Our target is the small subunit of molybdopterin converting factor from Pedobacter: MEIELITFGKIVDFLPAQKIMLEDIPDTDGLKLYLEKSYPQLKTMKYKLALDQQMVQSNAQLKNNARIAIMPPFSGG

We start from this antibody Fv, with each chain numbered sequentially: VH: QVQLVQSGAEVKKPGASVKVSCKAFGYTFTDYPIHWVRQAPGQGLEWVGWIHPRSGITNYAQKFQGRVTMTRDTSISTAYMELSRLRSDDTAVYYCARGDLRRITLDIWGQGTMVTVSS VL: DIQMTQSPSSVSASVGDRVTIACRASESDDESSNWYQQRPGKAPQLLIYAASNLQSGVPSRFSGSGSGTDFTLTINSLQPEDFATYYCQQIDIILWTFGGGTKLEIK

Here is the predicted structure of the unmutated complex.
């Protein structure tokens, strides 16, 4: 499946907005693991995910053309 | 210099559509999102949505979902906002603004386009 | 969605005064706030980003502070060109929301 990824703040420096083809990754927990493996900088920081304009609070299913936003904390700037 | 130049004022009847343009100068158009923000007469600012020109990815405020379409033509560094099924409370100045995803700001604004919806 | 409440909605002040404008978000999740100035008949202009950083070219009499749900804009020693409407903006991860504005008028 293909997803649309948009990133914010300092995350932009190592993970620009892009479309990603995912194989065998059906949900947001799997997506987090995939992204943290591909971009280790995410492991060392707090960040939030949103799926189709809704904050991800627990594991959610992904659909083709899902929109994922990744945002860092802004405090401590 | 860096600037955004918008299309001229529009007068529309209820039920019609309007398409406002925003041409970018002095920077790499595909590197920055374009946001749309409107302001009804005597009112505050209301965010409509944004488009990223490189990918075409859009994000709309819930209020406008299903009525707004944002597009771009990268060959002429121009973004567009189309609002359909207009009603009188859509009367506003519509601004485009350059977004910076790194700083999360709207740092360059167009001059605004007045859209008047009246019968 | 996040709601942004600005106070006061208007303030009357004299040149040389110090003015503080407040902005409160309905939700807190370690987010930031921007501040914009809009002079009559003009487009808004960015003043402050990430709560406390001055945009290039903004006079040092402007300052911002705050975190979580509570943010302030302070203008020290008001100048004639500072009489305008000020908007805060707080960003959820996916939504961009402006406060209702604070009109700063000459006394």
């Amino acid at each position: 499946m293909e997803i649309e990824l948009i990133t914010f703040g300092k995350i932009v420096d190592f993970l620009p907005a892009q479309k990603i083809m995912l194989e065998d990754i059906p949900d947001t927990d799997g997506l987090k693991l995939y992204l943290e493996k591909s971009y280790p900088q995410l492991k060392t920081m707090k960040y939030k995910l949103a799926l189709d304009q809704q904050m991800v609070q627990s594991n959610a299913q992904l659909k083709n053309n899902a929109r994922i936003a990744i945002m860092p904390p802004f405090s401590g700037g | 210099q860096v600037q955004l130049v918008q299309s001229g004022a529009e007068v529309k009847k209820p039920g019609a559509s309007v398409k406002v343009s925003c041409k970018a100068f002095g920077y790499t158009f595909t590197d920055y999102p374009i946001h749309w923000v409107r302001q009804a007469p005597g009112q505050g600012l209301e965010w409509v949505g944004w488009i990223h020109p490189r990918s075409g990815i859009t994000n709309y405020a819930q209020k406008f979902q299903g009525r707004v379409t944002m597009t771009r033509d990268t060959s002429i560094s121009t973004a567009y906002m189309e609002l359909s099924r207009l009603r009188s409370d859509d009367t506003a100045v519509y601004y485009c603004a350059r977004g910076d995803l790194r700083r999360i700001t709207l740092d360059i604004w167009g001059q605004g386009t007045m859209v008047t919806v009246s019968s | 969605d996040i709601q942004m409440t600005q106070s006061p909605s208007s303030v009357s002040a004299s040149v040389g005064d110090r003015v503080t404008i407040a902005c409160r978000a309905s939700e807190s999740d370690d987010e930031s706030s921007n501040w914009y100035q809009q002079r009559p008949g003009k487009a808004p202009q960015l003043l402050i980003y990430a709560a406390s950083n001055l945009q290039s070219g903004v006079p040092s009499r402007f300052s911002g502070s705050g975190s979580g749900t509570d943010f302030t804009l302070t203008i020290n020693s008001l100048q004639p060109e500072d009489f305008a409407t000020y908007y805060c903006q707080q960003i959820d991860i996916i939504l961009w929301t402006f406060g209702g504005g604070t009109k700063l008028e000459i006394k």

All structures and binding effects here are computed estimates that would need confirming by experiment.

## Mutant 1: VH L101Q, VL D29Y

VH Leu101, in CDR-H3, lies against target Ile6 and Phe8 and shares a backbone hydrogen bond with Gly9. VL Asp29, in CDR-L1, just grazes target Lys48. For L101Q with D29Y, computed binding is essentially unaltered, so the start remains our working design.

VH Gln101 gives up target Ile6 but keeps the other contacts and hydrogen-bonds to the Thr7 backbone, which may compensate. VL Tyr29 finds no lasting partner.

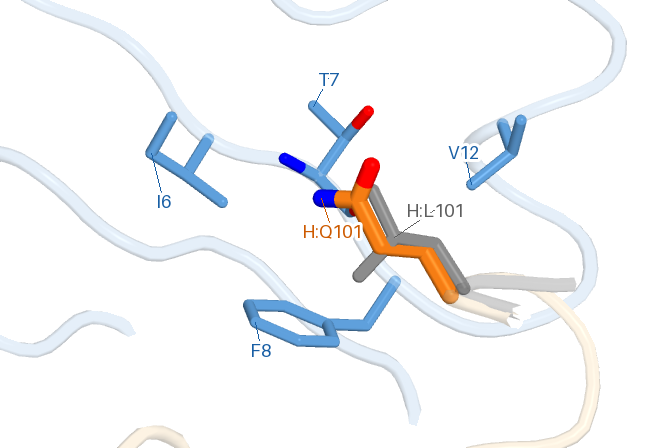
VH L101Q, with the old side chain gray, the new one orange, and target Ile6, Thr7, Phe8 and Val12 blue. Throughout, dashed lines are the polar contacts of just the one model drawn; the description keeps to bonds found in a majority of the models.

## Mutant 2: VH R102M

Next door, VH Arg102 runs along target Gly9, Lys10 and Asp13, forming a salt bridge with the aspartate. R102M is predicted to make this a less potent binder than the working design.

The mutant cannot be placed reliably, so we have no new contacts to read. Methionine is long but neutral, which suggests the charge matters.

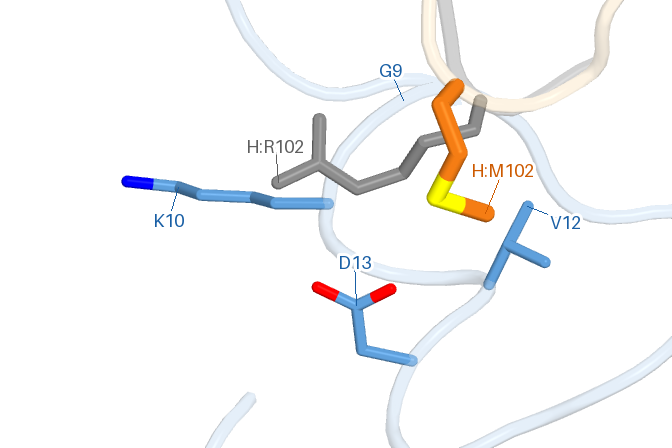
VH R102M, laid onto the working design's pose, beside target Gly9, Lys10, Val12 and Asp13.

## Mutant 3: VH R102N, VL E31L

Both original residues form salt bridges, VH Arg102 with target Asp13 and VL Glu31, in CDR-L1, with target Lys48. Evaluated together, R102N and E31L hurt predicted binding.

The pose is again uncertain. Removing both charges is a plausible cause, though we cannot divide the blame.

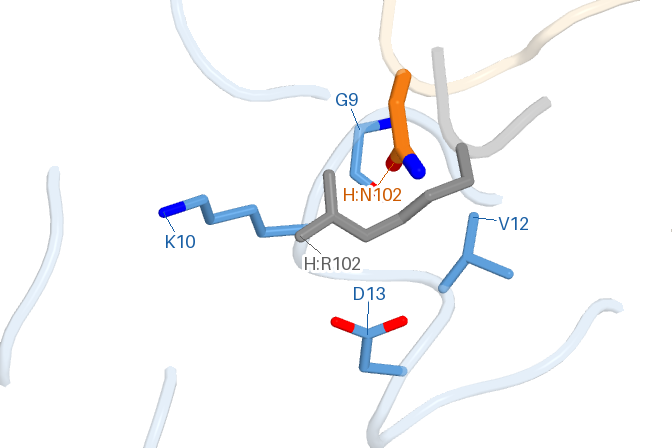
VH R102N with target Gly9, Lys10, Val12 and Asp13.

## Mutant 4: VH P33L, VH L101F

VH Pro33, in CDR-H1, has no stable contact, while VH Leu101 covers target Ile6 and Phe8. For P33L with L101F, the computation gives tighter binding, and this becomes the working design.

VH Leu33 now reaches target Phe8, and VH Phe101 keeps leucine's contacts. Elsewhere, VL Asp92 gains a salt bridge to target Lys48, while VH Arg102 and VL Ile93 lose some packing. Burying the target's aromatic ring more fully may help, but this pair alone cannot tell us which mutation is responsible.

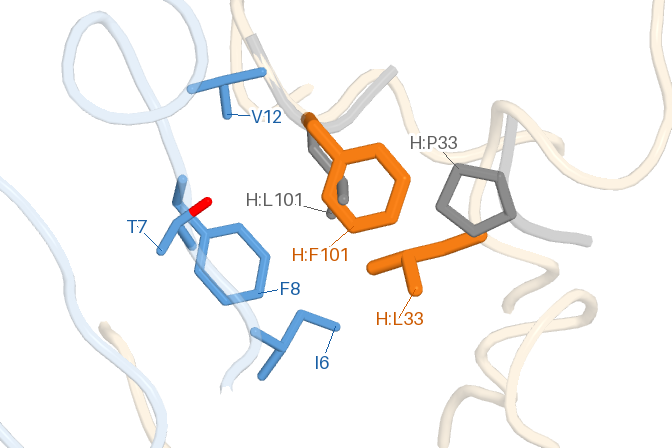
VH P33L and L101F near target Ile6, Thr7, Phe8 and Val12.

## Mutant 5: VH I57Y

Over in CDR-H2, VH Ile57 rests against target Glu4 and Arg67. I57Y is expected to make the binder more potent, and we carry it forward too.

VH Tyr57 keeps both contacts and adds a hydrogen bond to the backbone of target Asn65. Nearby, VH Ser55 meets target Glu4, and the VH Tyr60 backbone bonds to target Gln53. Tyrosine probably suits this polar patch because it offers both a flat face and a hydroxyl.

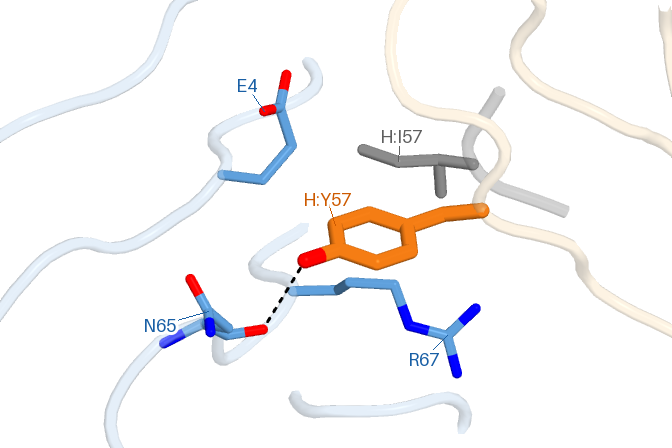
VH I57Y with target Glu4, Asn65 and Arg67.

## Mutant 6: VH S55I, VH Y57N

VH Ser55 and Tyr57 share target Glu4, and the tyrosine also engages Arg67 and Asn65. On evaluation, S55I with Y57N hurts predicted binding badly.

VH Asn57 settles against target Ile6, which VH Ile55 only brushes, and CDR-H3 loses some packing. Asparagine seems too short to span the tyrosine's patch, although the bulkier isoleucine may contribute.

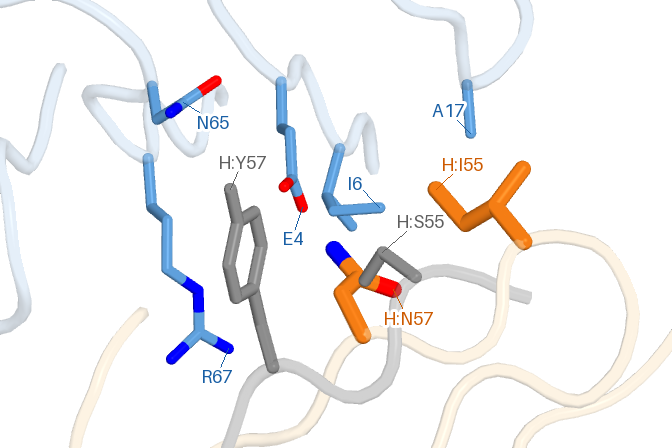
VH S55I and Y57N with target Glu4, Ile6, Ala17, Asn65 and Arg67.

## Mutant 7: VL I93F

VL Ile93, in CDR-L3, nestles among target Lys48, Leu49, Ala50, Met55, Ala69 and Met71. Computed binding for I93F is far weaker.

VL Phe93 touches only target Phe8 and Met71, and several VH contacts disappear. Both side chains are hydrophobic, so shape is the likely problem: the ring apparently cannot sit where isoleucine does.

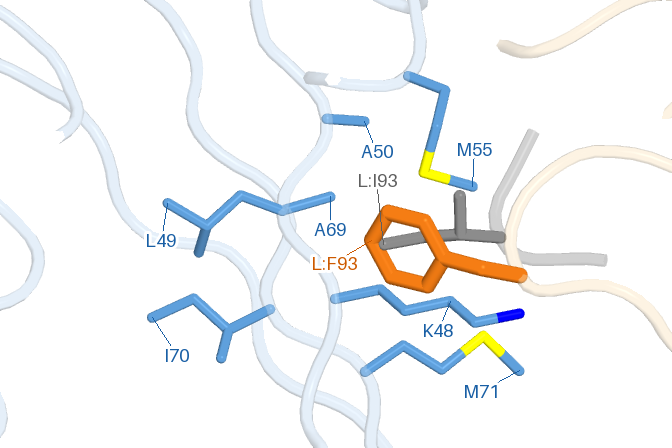
VL I93F with target Lys48, Leu49, Ala50, Met55, Ala69, Ile70 and Met71.

## Mutant 8: VL W96M

Further along that loop, VL Trp96 leans on target Phe8. W96M is predicted to leave the binder less potent.

VL Met96 makes no consistent contact. VH Trp50 and VL Ile93 pick up target Phe8, but packing is lost at target Glu4, Ile6 and Gly9. A thin, flexible chain is probably a poor substitute for the broad indole.

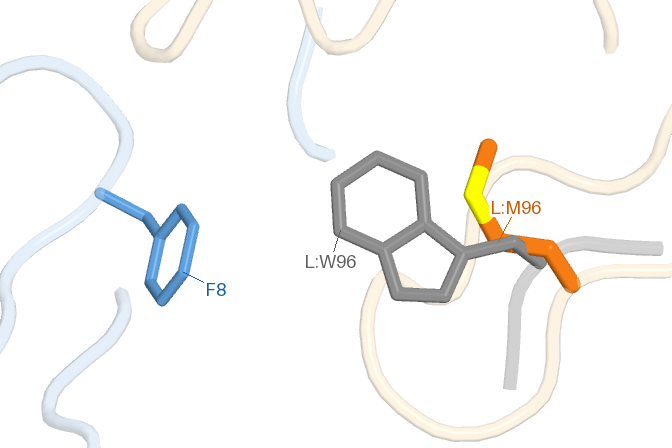
VL W96M beside target Phe8.

## Mutant 9: VL E31D, VL D92I

In the working design, VL Glu31 touches target Phe74 and hydrogen-bonds to its backbone. VL Asp92, in CDR-L3, skims target Lys48, Met55 and Met71. Assessed together, E31D and D92I hurt modelled binding.

VL Ile92 packs against target Met55, but VL Asp31 scarcely reaches target Phe74, and VL Trp96 leaves target Phe8. The added hydrophobic contact seemingly cannot repay such losses.

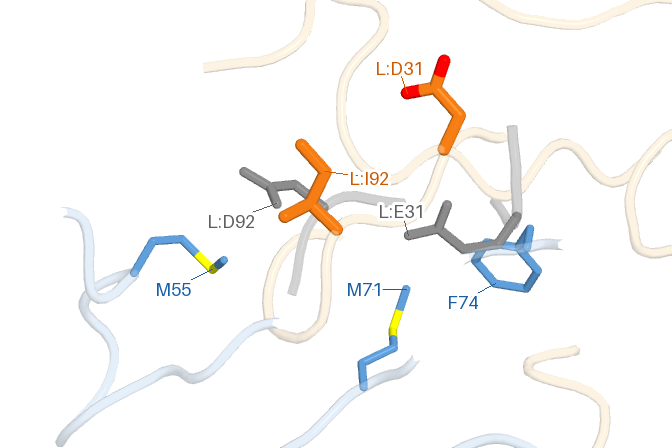
VL E31D and D92I with target Met55, Met71 and Phe74, the old binder laid onto the new pose.

## Mutant 10: VH S55T, VL E31D

These are conservative mutations, at VH Ser55 beside target Glu4 and VL Glu31 beside target Phe74. For S55T with E31D, computed binding is weaker.

VH Thr55 keeps its partner, while VL Asp31 trades target Phe74 for a salt bridge with Lys48. Both mutants containing E31D fall behind, which casts suspicion on the shorter acid, but neither tests it alone.

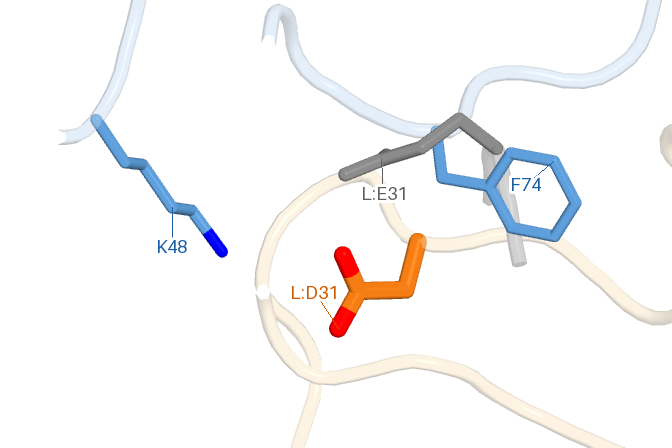
VL E31D with target Lys48 and Phe74, the old binder laid onto the new pose.

## Mutant 11: VH F101I, VL I94S

VH Phe101 covers target Ile6 and Phe8, and VL Ile94, in CDR-L3, lies against target Gln53 and Met55. F101I with I94S is expected to give a less potent binder.

VH Ile101 retains target Phe8 and the Gly9 bond but loses Ile6. VL Ser94 hardly reaches either former partner. Reduced hydrophobic coverage at either site could explain the result.

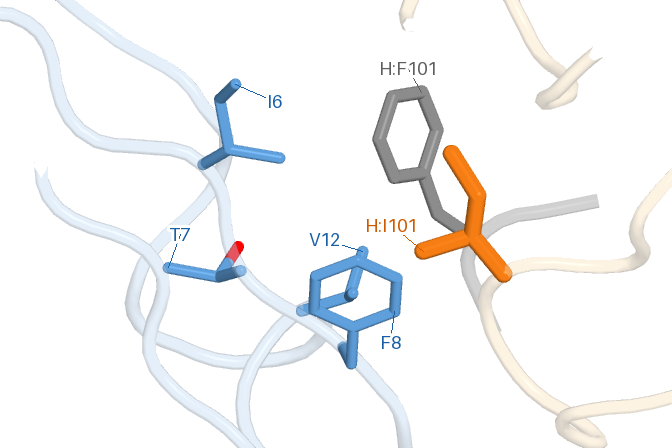
VH F101I with target Ile6, Thr7, Phe8 and Val12.

## Mutant 12: VH L33P, VH F101Q

VH Leu33 and Phe101 both contact target Phe8, with the latter also on target Ile6. Evaluated as a pair, L33P and F101Q severely hurt predicted binding.

VH Gln101 keeps target Phe8 and the Gly9 bond, but VH Pro33 and VL Trp96 are both off the ring. Since glutamine is tolerated in mutant 1, losing VH Leu33 is the stronger suspect, though the backgrounds differ.

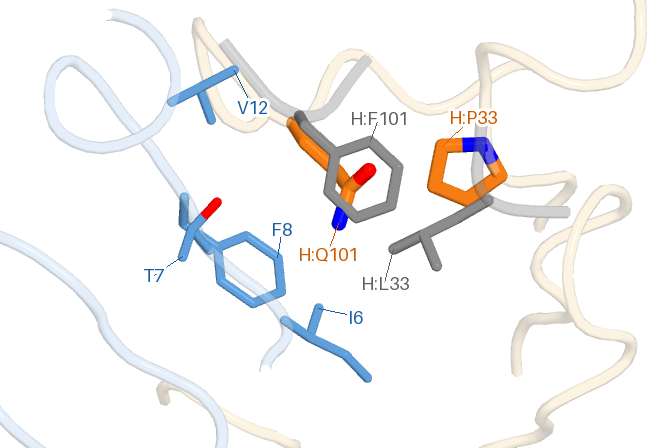
VH L33P and F101Q near target Ile6, Thr7, Phe8 and Val12.

## Mutant 13: VL W96I

We return to VL Trp96 and its contact with target Phe8. For W96I, the computation gives much weaker binding.

Like methionine, isoleucine makes no lasting contact, and the same packing at target Glu4, Ile6 and Gly9 is lost. Being hydrophobic appears insufficient here without tryptophan's size and shape.

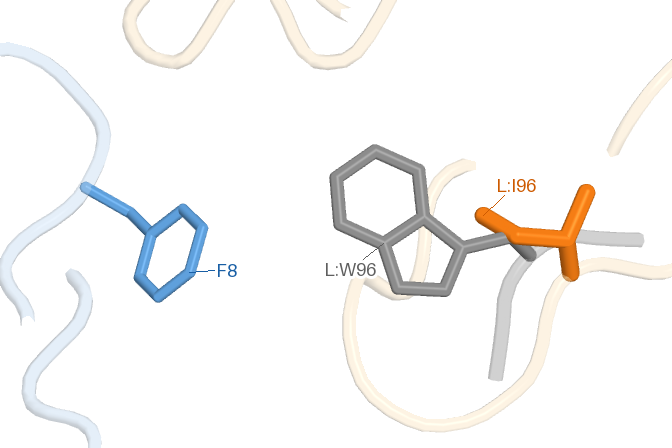
VL W96I beside target Phe8.

## Mutant 14: VH F101G

VH Phe101 holds target Ile6 and Phe8 with its ring and Gly9 with its backbone. F101G is predicted to render the binder far less potent.

No dependable pose emerges. Glycine removes the side chain and adds flexibility, so it may both uncover target Phe8 and unsettle CDR-H3.

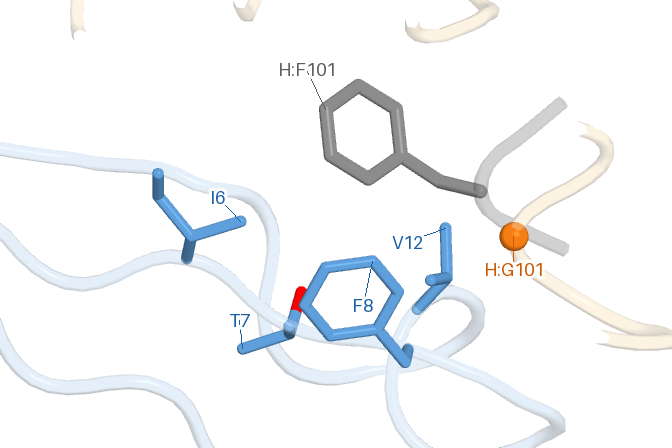
VH F101G with target Ile6, Thr7, Phe8 and Val12.

## Mutant 15: VH R102Y, VL I94H

VH Arg102 pairs with target Asp13, while VL Ile94 contacts target Gln53 and Met55. On assessment, R102Y with I94H greatly hurts modelled binding.

As with the other replacements of this arginine, the pose is unresolved. Lost positive charge is the common thread, although the more polar histidine may add its own cost.

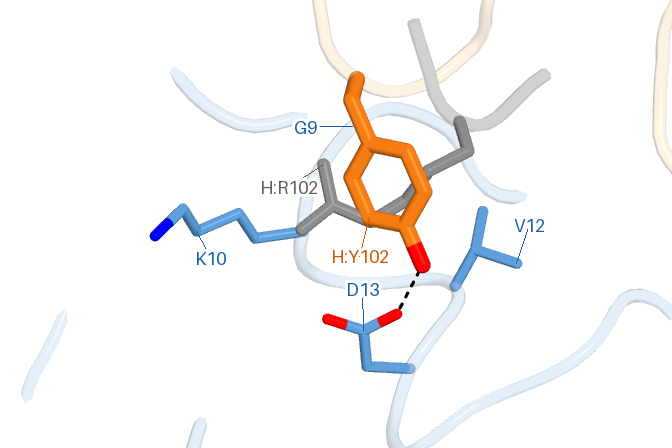
VH R102Y with target Gly9, Lys10, Val12 and Asp13.

## Mutant 16: VH F101L

Here VH Phe101, on target Ile6 and Phe8, goes back to leucine. Computed binding for F101L is tighter, making this the working design.

VH Leu101 keeps target Phe8 and the Gly9 bond, though not Ile6. Meanwhile, VL Ile91 gains target Phe74 and VL Trp96 gains target Met71, so the smaller side chain may let VL settle closer. This also suggests that P33L supplies the gain in mutant 4.

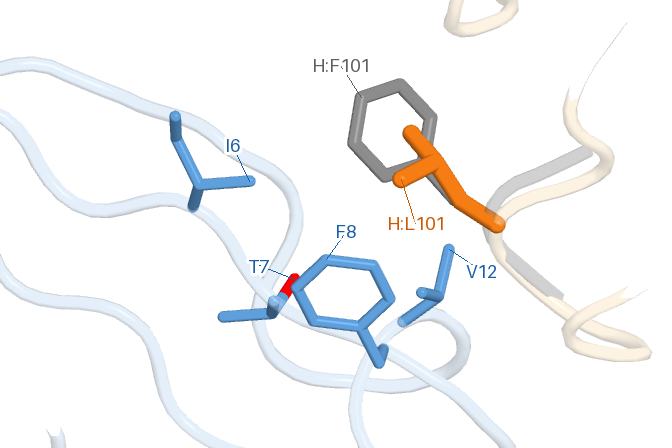
VH F101L with target Ile6, Thr7, Phe8 and Val12.

## Mutant 17: VL I93F

In this background, VL Ile93 contacts target Lys48 through Ala50, Met55, and Ala69 through Met71. I93F is expected to make the binder much less potent.

VL Phe93 again touches only target Phe8 and Met71, and VH loses contacts with target Glu4, Gln53 and Lys10. Seeing this in two backgrounds strengthens the case for a shape mismatch.

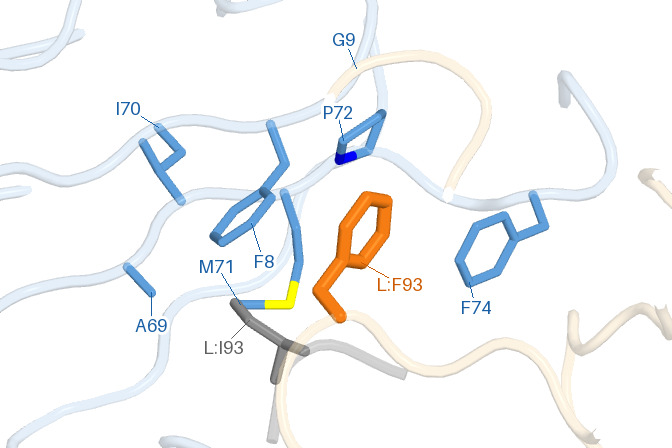
VL I93F with target Phe8, Gly9, Ala69, Ile70, Met71, Pro72 and Phe74.

## Mutant 18: VH L101V

VH Leu101 sits on target Phe8 and bonds to the Gly9 backbone. When evaluated, L101V neither clearly helps nor hurts predicted binding, so leucine stays.

VH Val101 preserves both interactions and adds target Val12, while VL Asp29 loses its backbone hydrogen bond to target Lys48. These changes may roughly cancel.

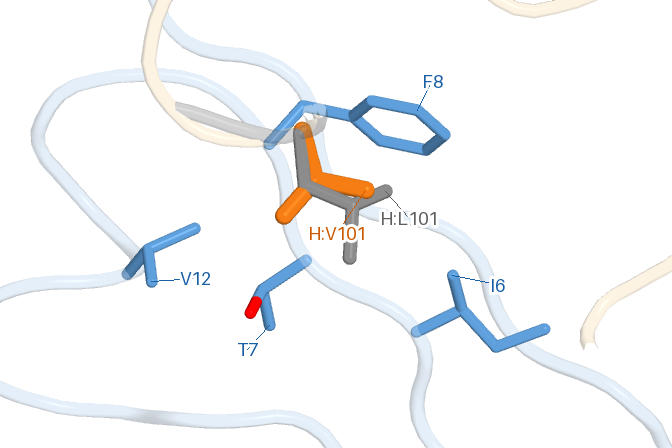
VH L101V with target Ile6, Thr7, Phe8 and Val12.

## What this target wants

The best of the series is mutant 16, which differs from the start by VH P33L and I57Y: VH: QVQLVQSGAEVKKPGASVKVSCKAFGYTFTDYLIHWVRQAPGQGLEWVGWIHPRSGYTNYAQKFQGRVTMTRDTSISTAYMELSRLRSDDTAVYYCARGDLRRITLDIWGQGTMVTVSS VL: DIQMTQSPSSVSASVGDRVTIACRASESDDESSNWYQQRPGKAPQLLIYAASNLQSGVPSRFSGSGSGTDFTLTINSLQPEDFATYYCQQIDIILWTFGGGTKLEIK

Its predicted binding is far better than the start's, with moderate confidence in the modelled interface.

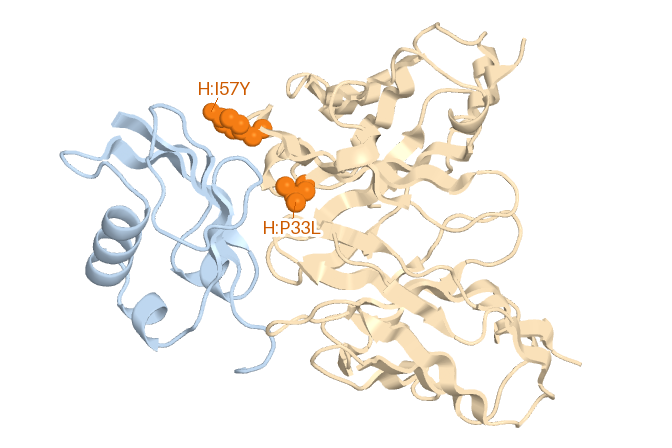
The final complex, with the target pale blue, the binder pale orange, and side chains that differ from the start as orange spheres.

So what should you take away? The predictions favor surrounding target Phe8 with hydrophobic side chains: VH Leu33, Leu101 and Ile104, and the large ring of VL Trp96. At VH 101, whose backbone bonds to target Gly9, leucine and valine serve about equally. VL Ile93 suits the patch around target Ala50 and Met71, with VL Ile94 alongside on target Gln53 and Met55.

Around that core, they favor tyrosine at VH 57 against target Glu4 and Arg67, and arginine at VH 102 opposite target Asp13. Glutamate at VL 31, near target Lys48 and Phe74, also looks preferable, though it is only ever mutated as part of a pair.

They argue against phenylalanine at VL 93, smaller hydrophobic residues at VL 96, glycine at VH 101 and neutral residues at VH 102. On this target, fit and well-placed charge appear to count for more than bulk.